Researcher: This antibody Fv covers a patch of short helices and neighbouring loops on ArsD, the arsenite efflux metallochaperone from Bacillaceae.

The target is: MPKIEIFDPALCCSTGVCGPDVDPELTRFAKLHVELQRAGVDASRYNLSQEPGPFVENPEVGAIINEDLSLLPLTAIDGKVVKKGAYPTEAELMDWLQLDEGALRPKQPKNAINLL

The starting Fv is: VH: EVQLVESGAEVKKPGASVKVSCKASGYTFTNKFLHWVRQAPGQRLEWMGWIVPGDGSTKYSQKFQDRVTITRDTSASTAYMELSSLRSEDTAIYYCARAELLESSSSSKYSMFALVYWGQGTLVTVSS VL: QSALTQPASVSGSPGQSITISCTGTSSDIGRHNYVSWFQQHPGKAPKLMLYDVSYRASGVSSRFSGSKSGNTASLTISGLQAEDEADYYCSSSTGPLTPVFGGGTKLTVL

The predicted pose of the binder on its target:
Amino acid sequence: MPKIEIFDPALCCSTGVCGPDVDPELTRFAKLHVELQRAGVDASRYNLSQEPGPFVENPEVGAIINEDLSLLPLTAIDGKVVKKGAYPTEAELMDWLQLDEGALRPKQPKNAINLL
Amino acid sequence: EVQLVESGAEVKKPGASVKVSCKASGYTFTNKFLHWVRQAPGQRLEWMGWIVPGDGSTKYSQKFQDRVTITRDTSASTAYMELSSLRSEDTAIYYCARAELLESSSSSKYSMFALVYWGQGTLVTVSS
Amino acid sequence: QSALTQPASVSGSPGQSITISCTGTSSDIGRHNYVSWFQQHPGKAPKLMLYDVSYRASGVSSRFSGSKSGNTASLTISGLQAEDEADYYCSSSTGPLTPVFGGGTKLTVL
């Protein structure tokens, strides 16, 4: 299973509710990040102001932020940047990580019963 | 060609506030960390805080967080540092400095943010 | 705010080598290679000389070299020249993008 890395901007609150305004995009992705970890995906999330090390150690990420910090957030799969300037959608995550439908959601007991 | 030009020297009384400006040119102002660092006569450099001018995010030194405010005017490519409740020990030269992400030689591997470009410094004197 | 420890002064004769030490902790110099050195002449802003312990900034003479061992970083200046007379500051980071500085070392060239 591929490794996914999310590179957050300096003022990113990972929950989306750390300031006076709620950021719906951060809230949406915070939920997906929890589901990635619950599904056993090797998923890491770094904040530029808290953890600059991963940003400087990845040459592609370093080049992008050295050019323009506003291109954050970045998403990398196995160290290669696949998305800039926005967080991944659920569909993108399933595609990039080769996840089955429902992998980011609890299984329904009703489906198991129907198979019997 | 990167230039940081600070406002002129200031004389203040204890209890007042001072606002130092830093006008940037030669790069895209919104896209780089800009730091404030001060140096009292014969003393060490002290980091005060940084701003990312594009989104206005800031981080302050714990020592100064109750008295410092860093802001910007993106249309003027200018950052500001305001220090309130001045004391005589706030007499210092105040620098703005731009961080740059530096790389190791030809490998294209980035190594650290470093303070490469500095303003000329603004002397603030606090005396009764 | 934590501080890095430097000697107050060092001196040397033209052509000699000198070393300036910078001692931090296991949380900064001992943990990371985020170490910079600055030269400051009277009335001037600091000038970045070295970064990442040992990398020279653009245009800096190869007479300037850096190293670290444990919690101590070192700046070595070989072939001392009169223009090397200045104050020298080390810096490191104890948190994200939050530099701390040493107290500075006055280098006198006799």
């Amino acid at each position: 299973m591929p490794k996914i890395e999310i590179f957050d901007p300096a003022l990113c609150c990972s929950t989306g509710v750390c300031g006076p305004d709620v950021d719906p995009e951060l809230t949406r992705f915070a939920k997906l990040h929890v589901e990635l970890q619950r599904a056993g995906v090797d998923a890491s999330r770094y904040n530029l102001s808290q953890e600059p090390g991963p940003f400087v150690e990845n040459p592609e990420v370093g080049a992008i932020i050295n050019e323009d910090l506003s291109l954050l957030p970045l998403t990398a799969i196995d160290g290669k940047v696949v998305k800039k300037g926005a967080y991944p959608t659920e569909a993108e995550l399933m595609d990039w990580l080769q996840l089955d439908e429902g992998a980011l959601r609890p299984k329904q007991p009703k489906n198991a019963i129907n198979l019997l | 060609e990167v230039q940081l030009v600070e406002s002129g020297a200031e004389v203040k009384k204890p209890g007042a506030s001072v606002k130092v400006s830093c006008k940037a040119s030669g790069y895209t102002f919104t896209n780089k960390f800009l730091h404030w660092v001060r140096q009292a006569p014969g003393q060490r450099l002290e980091w005060m805080g940084w701003i990312v001018p594009g989104d206005g995010s800031t981080k302050y030194s714990q020592k100064f967080q109750d008295r410092v405010t860093i802001t910007r005017d993106t249309s003027a490519s200018t950052a500001y540092m305001e220090l309130s409740s001045l004391r005589s020990e706030d007499t210092a030269i105040y620098y703005c400095a731009r961080a740059e992400l530096l790389e190791s030689s030809s490998s294209s591997k980035y190594s650290m943010f470093a303070l490469v470009y500095w303003g000329q410094g603004t002397l603030v004197t606090v005396s009764s | 705010q934590s501080a890095l420890t430097q000697p107050a002064s060092v001196s040397g004769s033209p052509g000699q080598s000198i070393t300036i030490s910078c001692t931090g902790t296991s949380s900064d110099i001992g943990r990371h290679n985020y170490v910079s050195w600055f030269q400051q002449h009277p009335g001037k802003a600091p000038k970045l000389m070295l970064y990442d312990v040992s990398y020279r900034a653009s245009g800096v003479s190869s007479r300037f070299s850096g190293s670290k061992s444990g919690n101590t970083a070192s700046l070595t200046i070989s072939g001392l020249q009169a223009e090397d007379e200045a104050d020298y500051y080390c810096s490191s980071s104890t948190g994200p993008l939050t530099p701390v500085f040493g107290g500075g070392t006055k280098l006198t060239v006799l």

Modeller: That surface mixes hydrophobic side chains, such as the target's L48, V56 and L69, with polar ones, such as N66 and D68. HC and LC mark the binder's heavy and light chains, each numbered sequentially, and unmarked residues belong to the target. All structures and outcomes here are computed predictions, not assay measurements. Each round is compared with the baseline, the best design so far.

Researcher: Does Y to W at LC position 34 weaken or strengthen the grip?

Modeller: It weakens the predicted grip, so the baseline stays. In CDR-L1, the tyrosine grazes G53 and V56, while tryptophan grazes only V56. New contacts form around CDR-H2, but HC L101 loses I65 and HC Y110 loses N66. The larger ring may disturb how CDR-H3 sits.

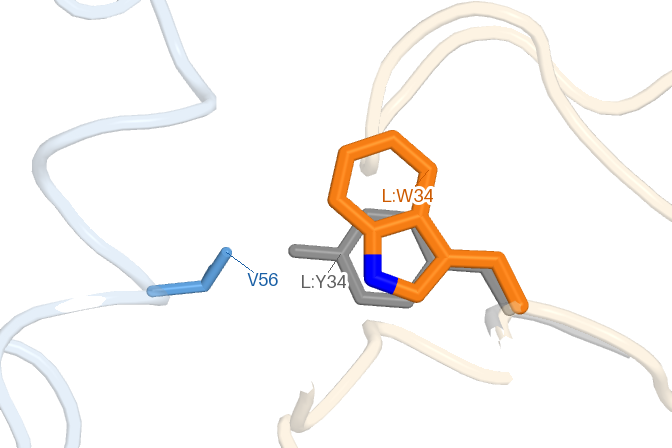
Y to W at LC position 34 beside target V56, with the old binder laid onto the new pose, the old side chain gray, the new one orange and the target blue. Each close-up shows one of several predicted models, with close polar atoms joined by dashes; the text follows the consensus of the predictions, so the two can differ.

Researcher: What do Y to M at HC position 110 and L to M at LC position 97 do together?

Modeller: They weaken predicted binding greatly and are dropped. HC Y110, in CDR-H3, lies against V56, G62, A63 and N66 and shares a backbone hydrogen bond with V56. LC L97 only brushes L48 and P52. The variant has no reliable pose. Losing the ring is a plausible cause, but this round cannot separate the swaps.

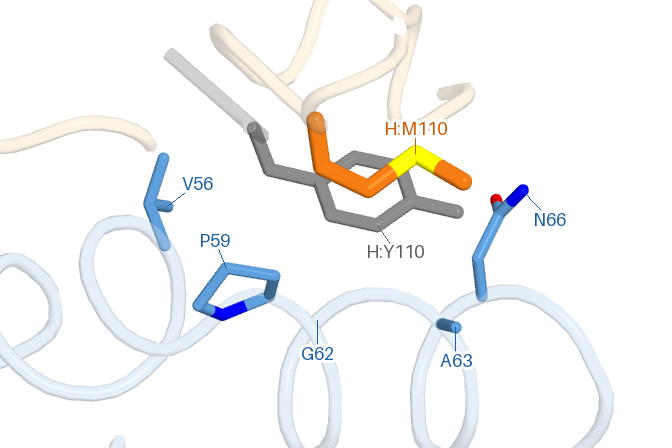
Y to M at HC position 110, with target V56, P59, G62, A63 and N66.

Researcher: Say what K to R at HC position 32, with Y to W at HC position 110, does to the interaction.

Modeller: The pair loosens the modelled interaction, so neither is kept. HC K32, in CDR-H1, hydrogen-bonds to both the side chain and backbone of N66, which HC Y110 also touches. Both replacements are bulkier and might crowd that spot, though the new pose is too uncertain to tell.

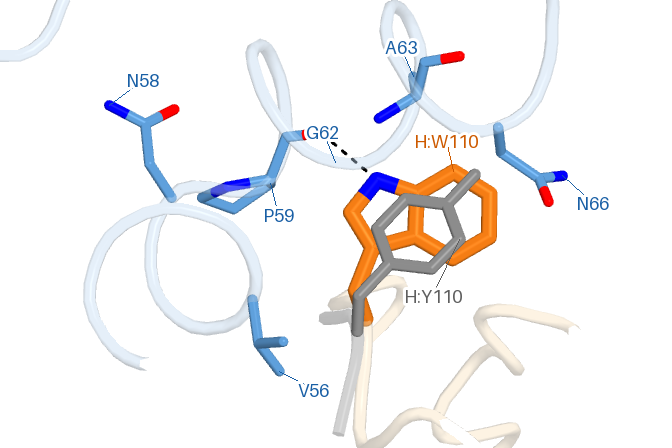
Y to W at HC position 110, with target V56, N58, P59, G62, A63 and N66.

Researcher: Does F to M at HC position 33 make the binder stick better?

Modeller: Yes, predicted binding improves, and this becomes the baseline. The CDR-H1 phenylalanine rests on A10, L48 and L69, whereas methionine just skims L69. Elsewhere, HC M112 gains P52, LC L97 gains L48, and HC Y110 loses N66. HC N31 trades its hydrogen bond to D68 for one to the E67 backbone. A flexible chain may let the surrounding loops settle better than a rigid ring does.

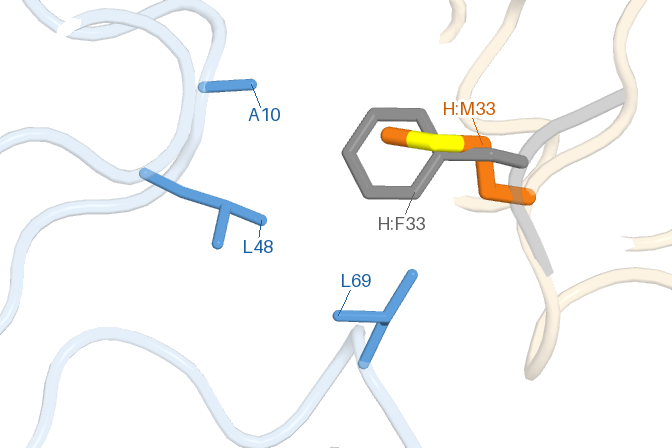
F to M at HC position 33, with target A10, L48 and L69.

Researcher: With S to G at HC position 108, would the binder hold on more firmly?

Modeller: No, much less firmly in the prediction, and the serine stays. It has only a glancing contact with P59, yet the glycine variant cannot be placed with confidence. That contact hardly explains the loss. Glycine may make CDR-H3 too flexible.

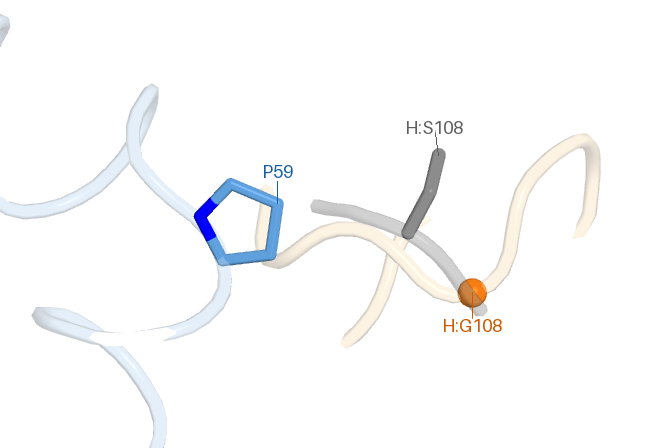
S to G at HC position 108, with target P59.

Researcher: True or false: with G to H at HC position 54 and A to L at HC position 114, the binder falls behind the baseline.

Modeller: False; it is predicted to bind better, and both swaps carry forward. Neither original residue touches the target consistently. The histidine extends CDR-H2 onto S70, while the leucine in CDR-H3 makes no lasting contact. HC Y110 also gains packing against V56. The histidine offers the visible explanation, but the leucine could help by supporting its loop.

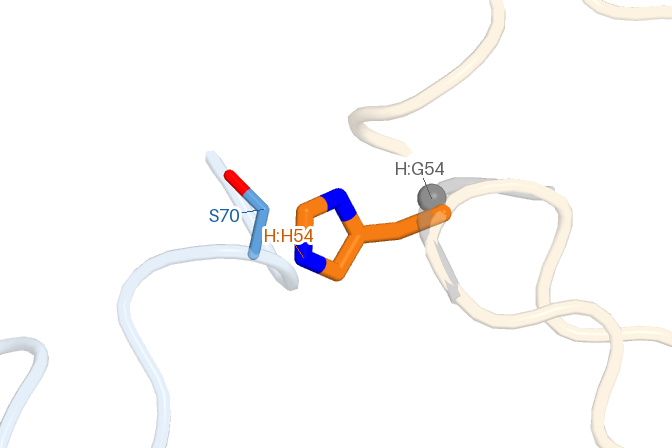
G to H at HC position 54, with target S70.

Researcher: Does N to K at HC position 31 strengthen or weaken the grip?

Modeller: It strengthens the predicted grip and joins the baseline. Lysine keeps this CDR-H1 position's packing against D68 and its backbone hydrogen bond with L69, but gives up the bond to the E67 backbone. A positive charge near acidic E67 and D68 probably helps, although no steady salt bridge appears.

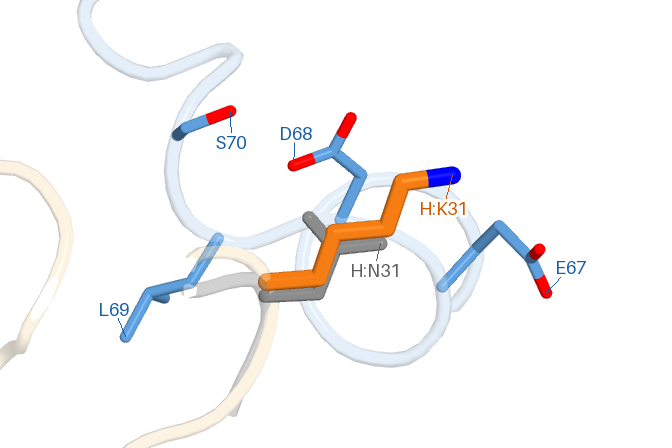
N to K at HC position 31, with target E67, D68, L69 and S70.

Researcher: What happens to binding with S to N at HC position 108 and Y to L at HC position 110?

Modeller: Predicted binding falls sharply, and both are discarded. The serine has no stable contact in this baseline, and asparagine merely grazes P59. The tyrosine covers V56, P59, G62 and A63, but leucine keeps only G62 and loses the backbone bond to V56. A flat ring probably suits this stretch of small helical residues, though the asparagine may share the blame.

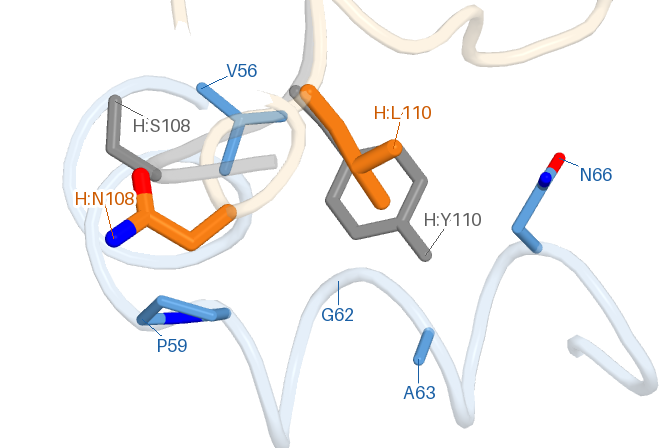
Y to L at HC position 110 and S to N at HC position 108, with target V56, P59, G62, A63 and N66.

Researcher: Say how F to L at HC position 113 affects the interaction.

Modeller: It loosens the modelled interaction greatly, so phenylalanine remains. The ring reaches from CDR-H3 to L48 and I65, while leucine holds neither. LC P96 gains S49, Q50 and P52, without making up the loss. Hydrophobicity alone seems insufficient here, and the ring's reach probably matters.

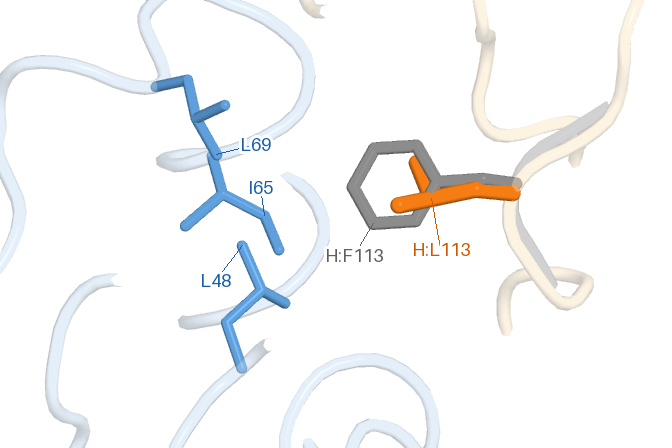
F to L at HC position 113, with target L48, I65 and L69.

Researcher: Does Y to F at LC position 34 help the binder stick?

Modeller: No, predicted binding is far worse, and the swap is dropped. Tyrosine lightly touches G53, V56 and E57, and phenylalanine loses all three, though LC P96 gains S49 and Q50. Both this and the earlier tryptophan lack the hydroxyl, which suggests that it matters, even with no hydrogen bond to the target evident.

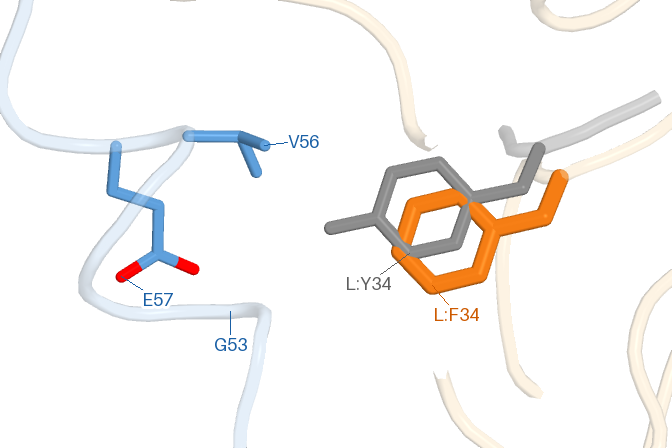
Y to F at LC position 34, with target G53, V56 and E57.

Researcher: Would K to D at HC position 32 give a firmer hold?

Modeller: No, the computed hold is far weaker, so lysine stays. Its hydrogen bond to the N66 backbone disappears, and aspartate finds no regular partner. The pose shifts, with HC V52 leaving L69 and LC L97 leaving S49. Aspartate is short, cannot donate that bond, and is probably repelled by nearby E67 and D68.

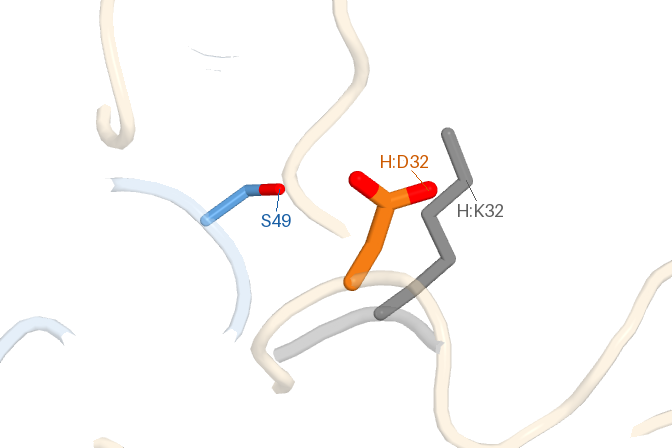
K to D at HC position 32, with target S49 and the old binder laid onto the new pose.

Researcher: True or false: with L to M at LC position 97 alone, the binder no longer matches the baseline.

Modeller: False; it is predicted to bind about as well, and the baseline is unchanged. In CDR-L3, methionine keeps leucine's contacts with L48 and S49 but loses P52. HC M112 gains V56 as HC F113 loses I65. This tolerance points to HC position 110 as the likelier problem in the earlier methionine pair, although the baseline differs.

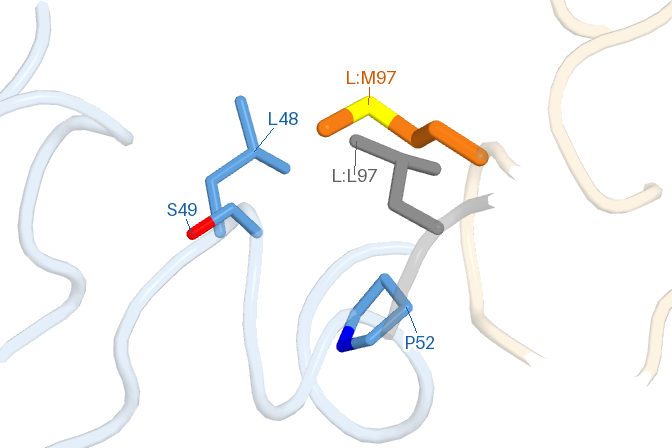
L to M at LC position 97, with target L48, S49 and P52.

Researcher: Do S to M at HC position 57 and L to S at HC position 101 weaken or strengthen the grip?

Modeller: They weaken the predicted grip greatly, and neither carries forward. In CDR-H2, methionine rests on L11, where serine only brushes A10 and L11. In CDR-H3, HC L101 fits against V56, G62, I65 and N66, while serine retains just N66, including the hydrogen bond from its backbone. Emptying that largely hydrophobic site is the likely cost, though the swap is not isolated.

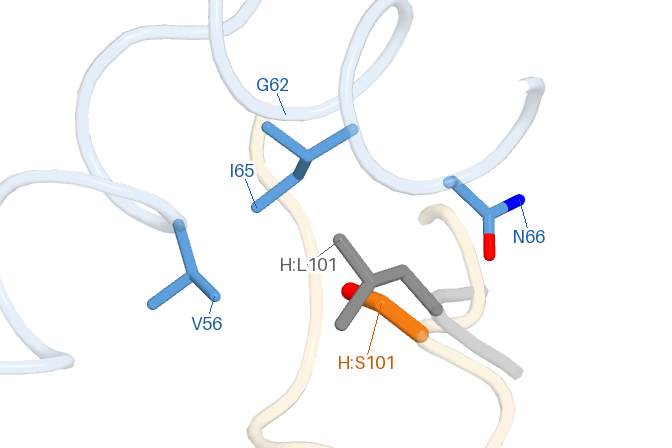
L to S at HC position 101, with target V56, G62, I65 and N66.

Researcher: What does K to N at HC position 109 do to binding?

Modeller: Nothing notable; predicted binding holds steady, and the baseline keeps lysine. A faint contact with V56 gives way to asparagine packing against P59. This CDR-H3 position seems not to need its charge.

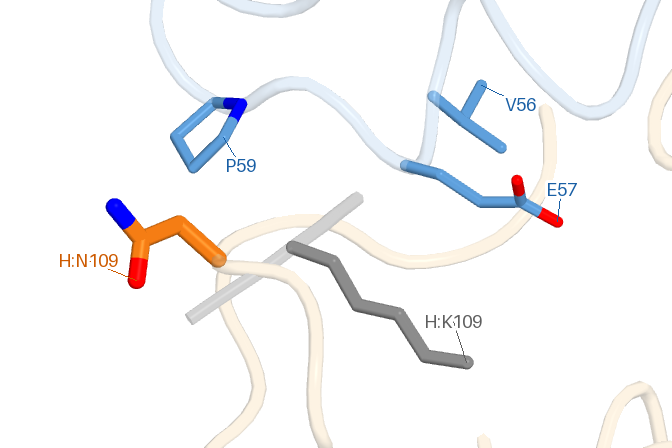
K to N at HC position 109, with target V56, E57 and P59.

Researcher: Say what E to V at HC position 100, with Y to I at HC position 110, does to the interaction.

Modeller: They loosen the modelled interaction and are set aside. Valine grazes N66, as glutamate does. Isoleucine reduces the tyrosine's broad packing and backbone bond to a light touch on V56. CDR-H1 gains contacts, including a salt bridge from HC K31 to D68, but HC L101, HC M112 and LC L97 each lose one. The missing ring is again the suspect, without being tested alone.

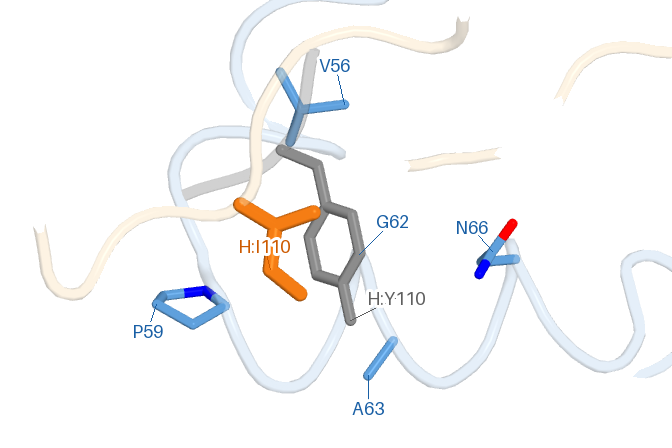
Y to I at HC position 110, with target V56, P59, G62, A63 and N66.

Researcher: Do E to D at HC position 100 and S to L at LC position 93 make the binder stick better?

Modeller: Yes, predicted binding improves, and both are kept. The shorter acid in CDR-H3 still only skims N66, and neither CDR-L3 residue has a steady target contact. HC S57 gains A10, HC M112 gains V56 and LC P96 gains Q50, while HC F113 loses I65 and LC L97 loses S49. The effect looks indirect, perhaps through loop packing, and cannot be assigned to either swap.

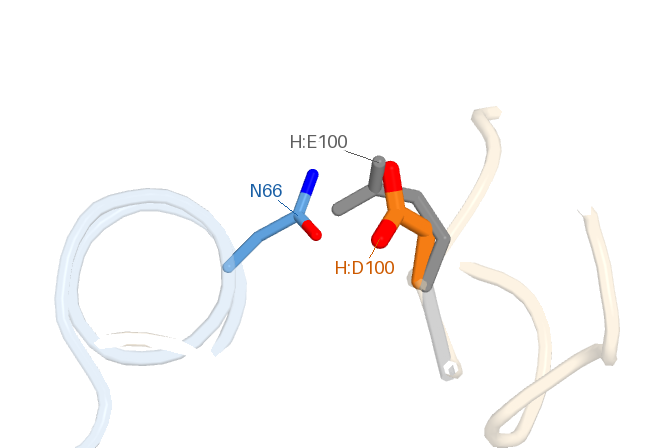
E to D at HC position 100, with target N66.

Researcher: Which design comes out best overall?

Modeller: This last one, which is predicted to bind far better than the start and has a confidently modelled interface. It carries HC K31, M33, H54, D100 and L114, plus LC L93.

Its sequence is: VH: EVQLVESGAEVKKPGASVKVSCKASGYTFTKKMLHWVRQAPGQRLEWMGWIVPHDGSTKYSQKFQDRVTITRDTSASTAYMELSSLRSEDTAIYYCARADLLESSSSSKYSMFLLVYWGQGTLVTVSS VL: QSALTQPASVSGSPGQSITISCTGTSSDIGRHNYVSWFQQHPGKAPKLMLYDVSYRASGVSSRFSGSKSGNTASLTISGLQAEDEADYYCSSLTGPLTPVFGGGTKLTVL

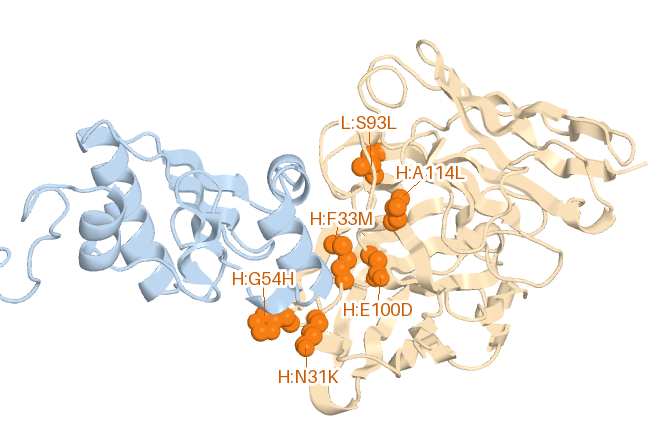
The whole final complex, with the target pale blue, the binder pale orange and side chains that differ from the start as orange spheres.

Researcher: So what does this target want from a binder?

Modeller: The predictions favor hydrophobic CDR-H3 side chains against its helices and L48. That means leucine at HC 101 for V56, G62, I65 and N66, phenylalanine at HC 113 for L48, and tyrosine at HC 110 for G62 and A63. The cases for HC 101 and 110 rest on paired swaps. HC M112, LC P96 and LC L97 cover the area around P52.

Along N66 to D68, they favor lysines at HC 31 and 32. Methionine is preferred to phenylalanine at HC 33, and histidine at HC 54 extends the interface to S70. LC 97 tolerates methionine, and HC 109 tolerates asparagine.

They argue against aspartate at HC 32, shrinking HC 101 or 113, and replacing HC Y110. They also favor keeping LC Y34 and HC S108, which ends up hydrogen-bonded to the V56 backbone. Both look marginal when swapped, yet changing either costs predicted binding.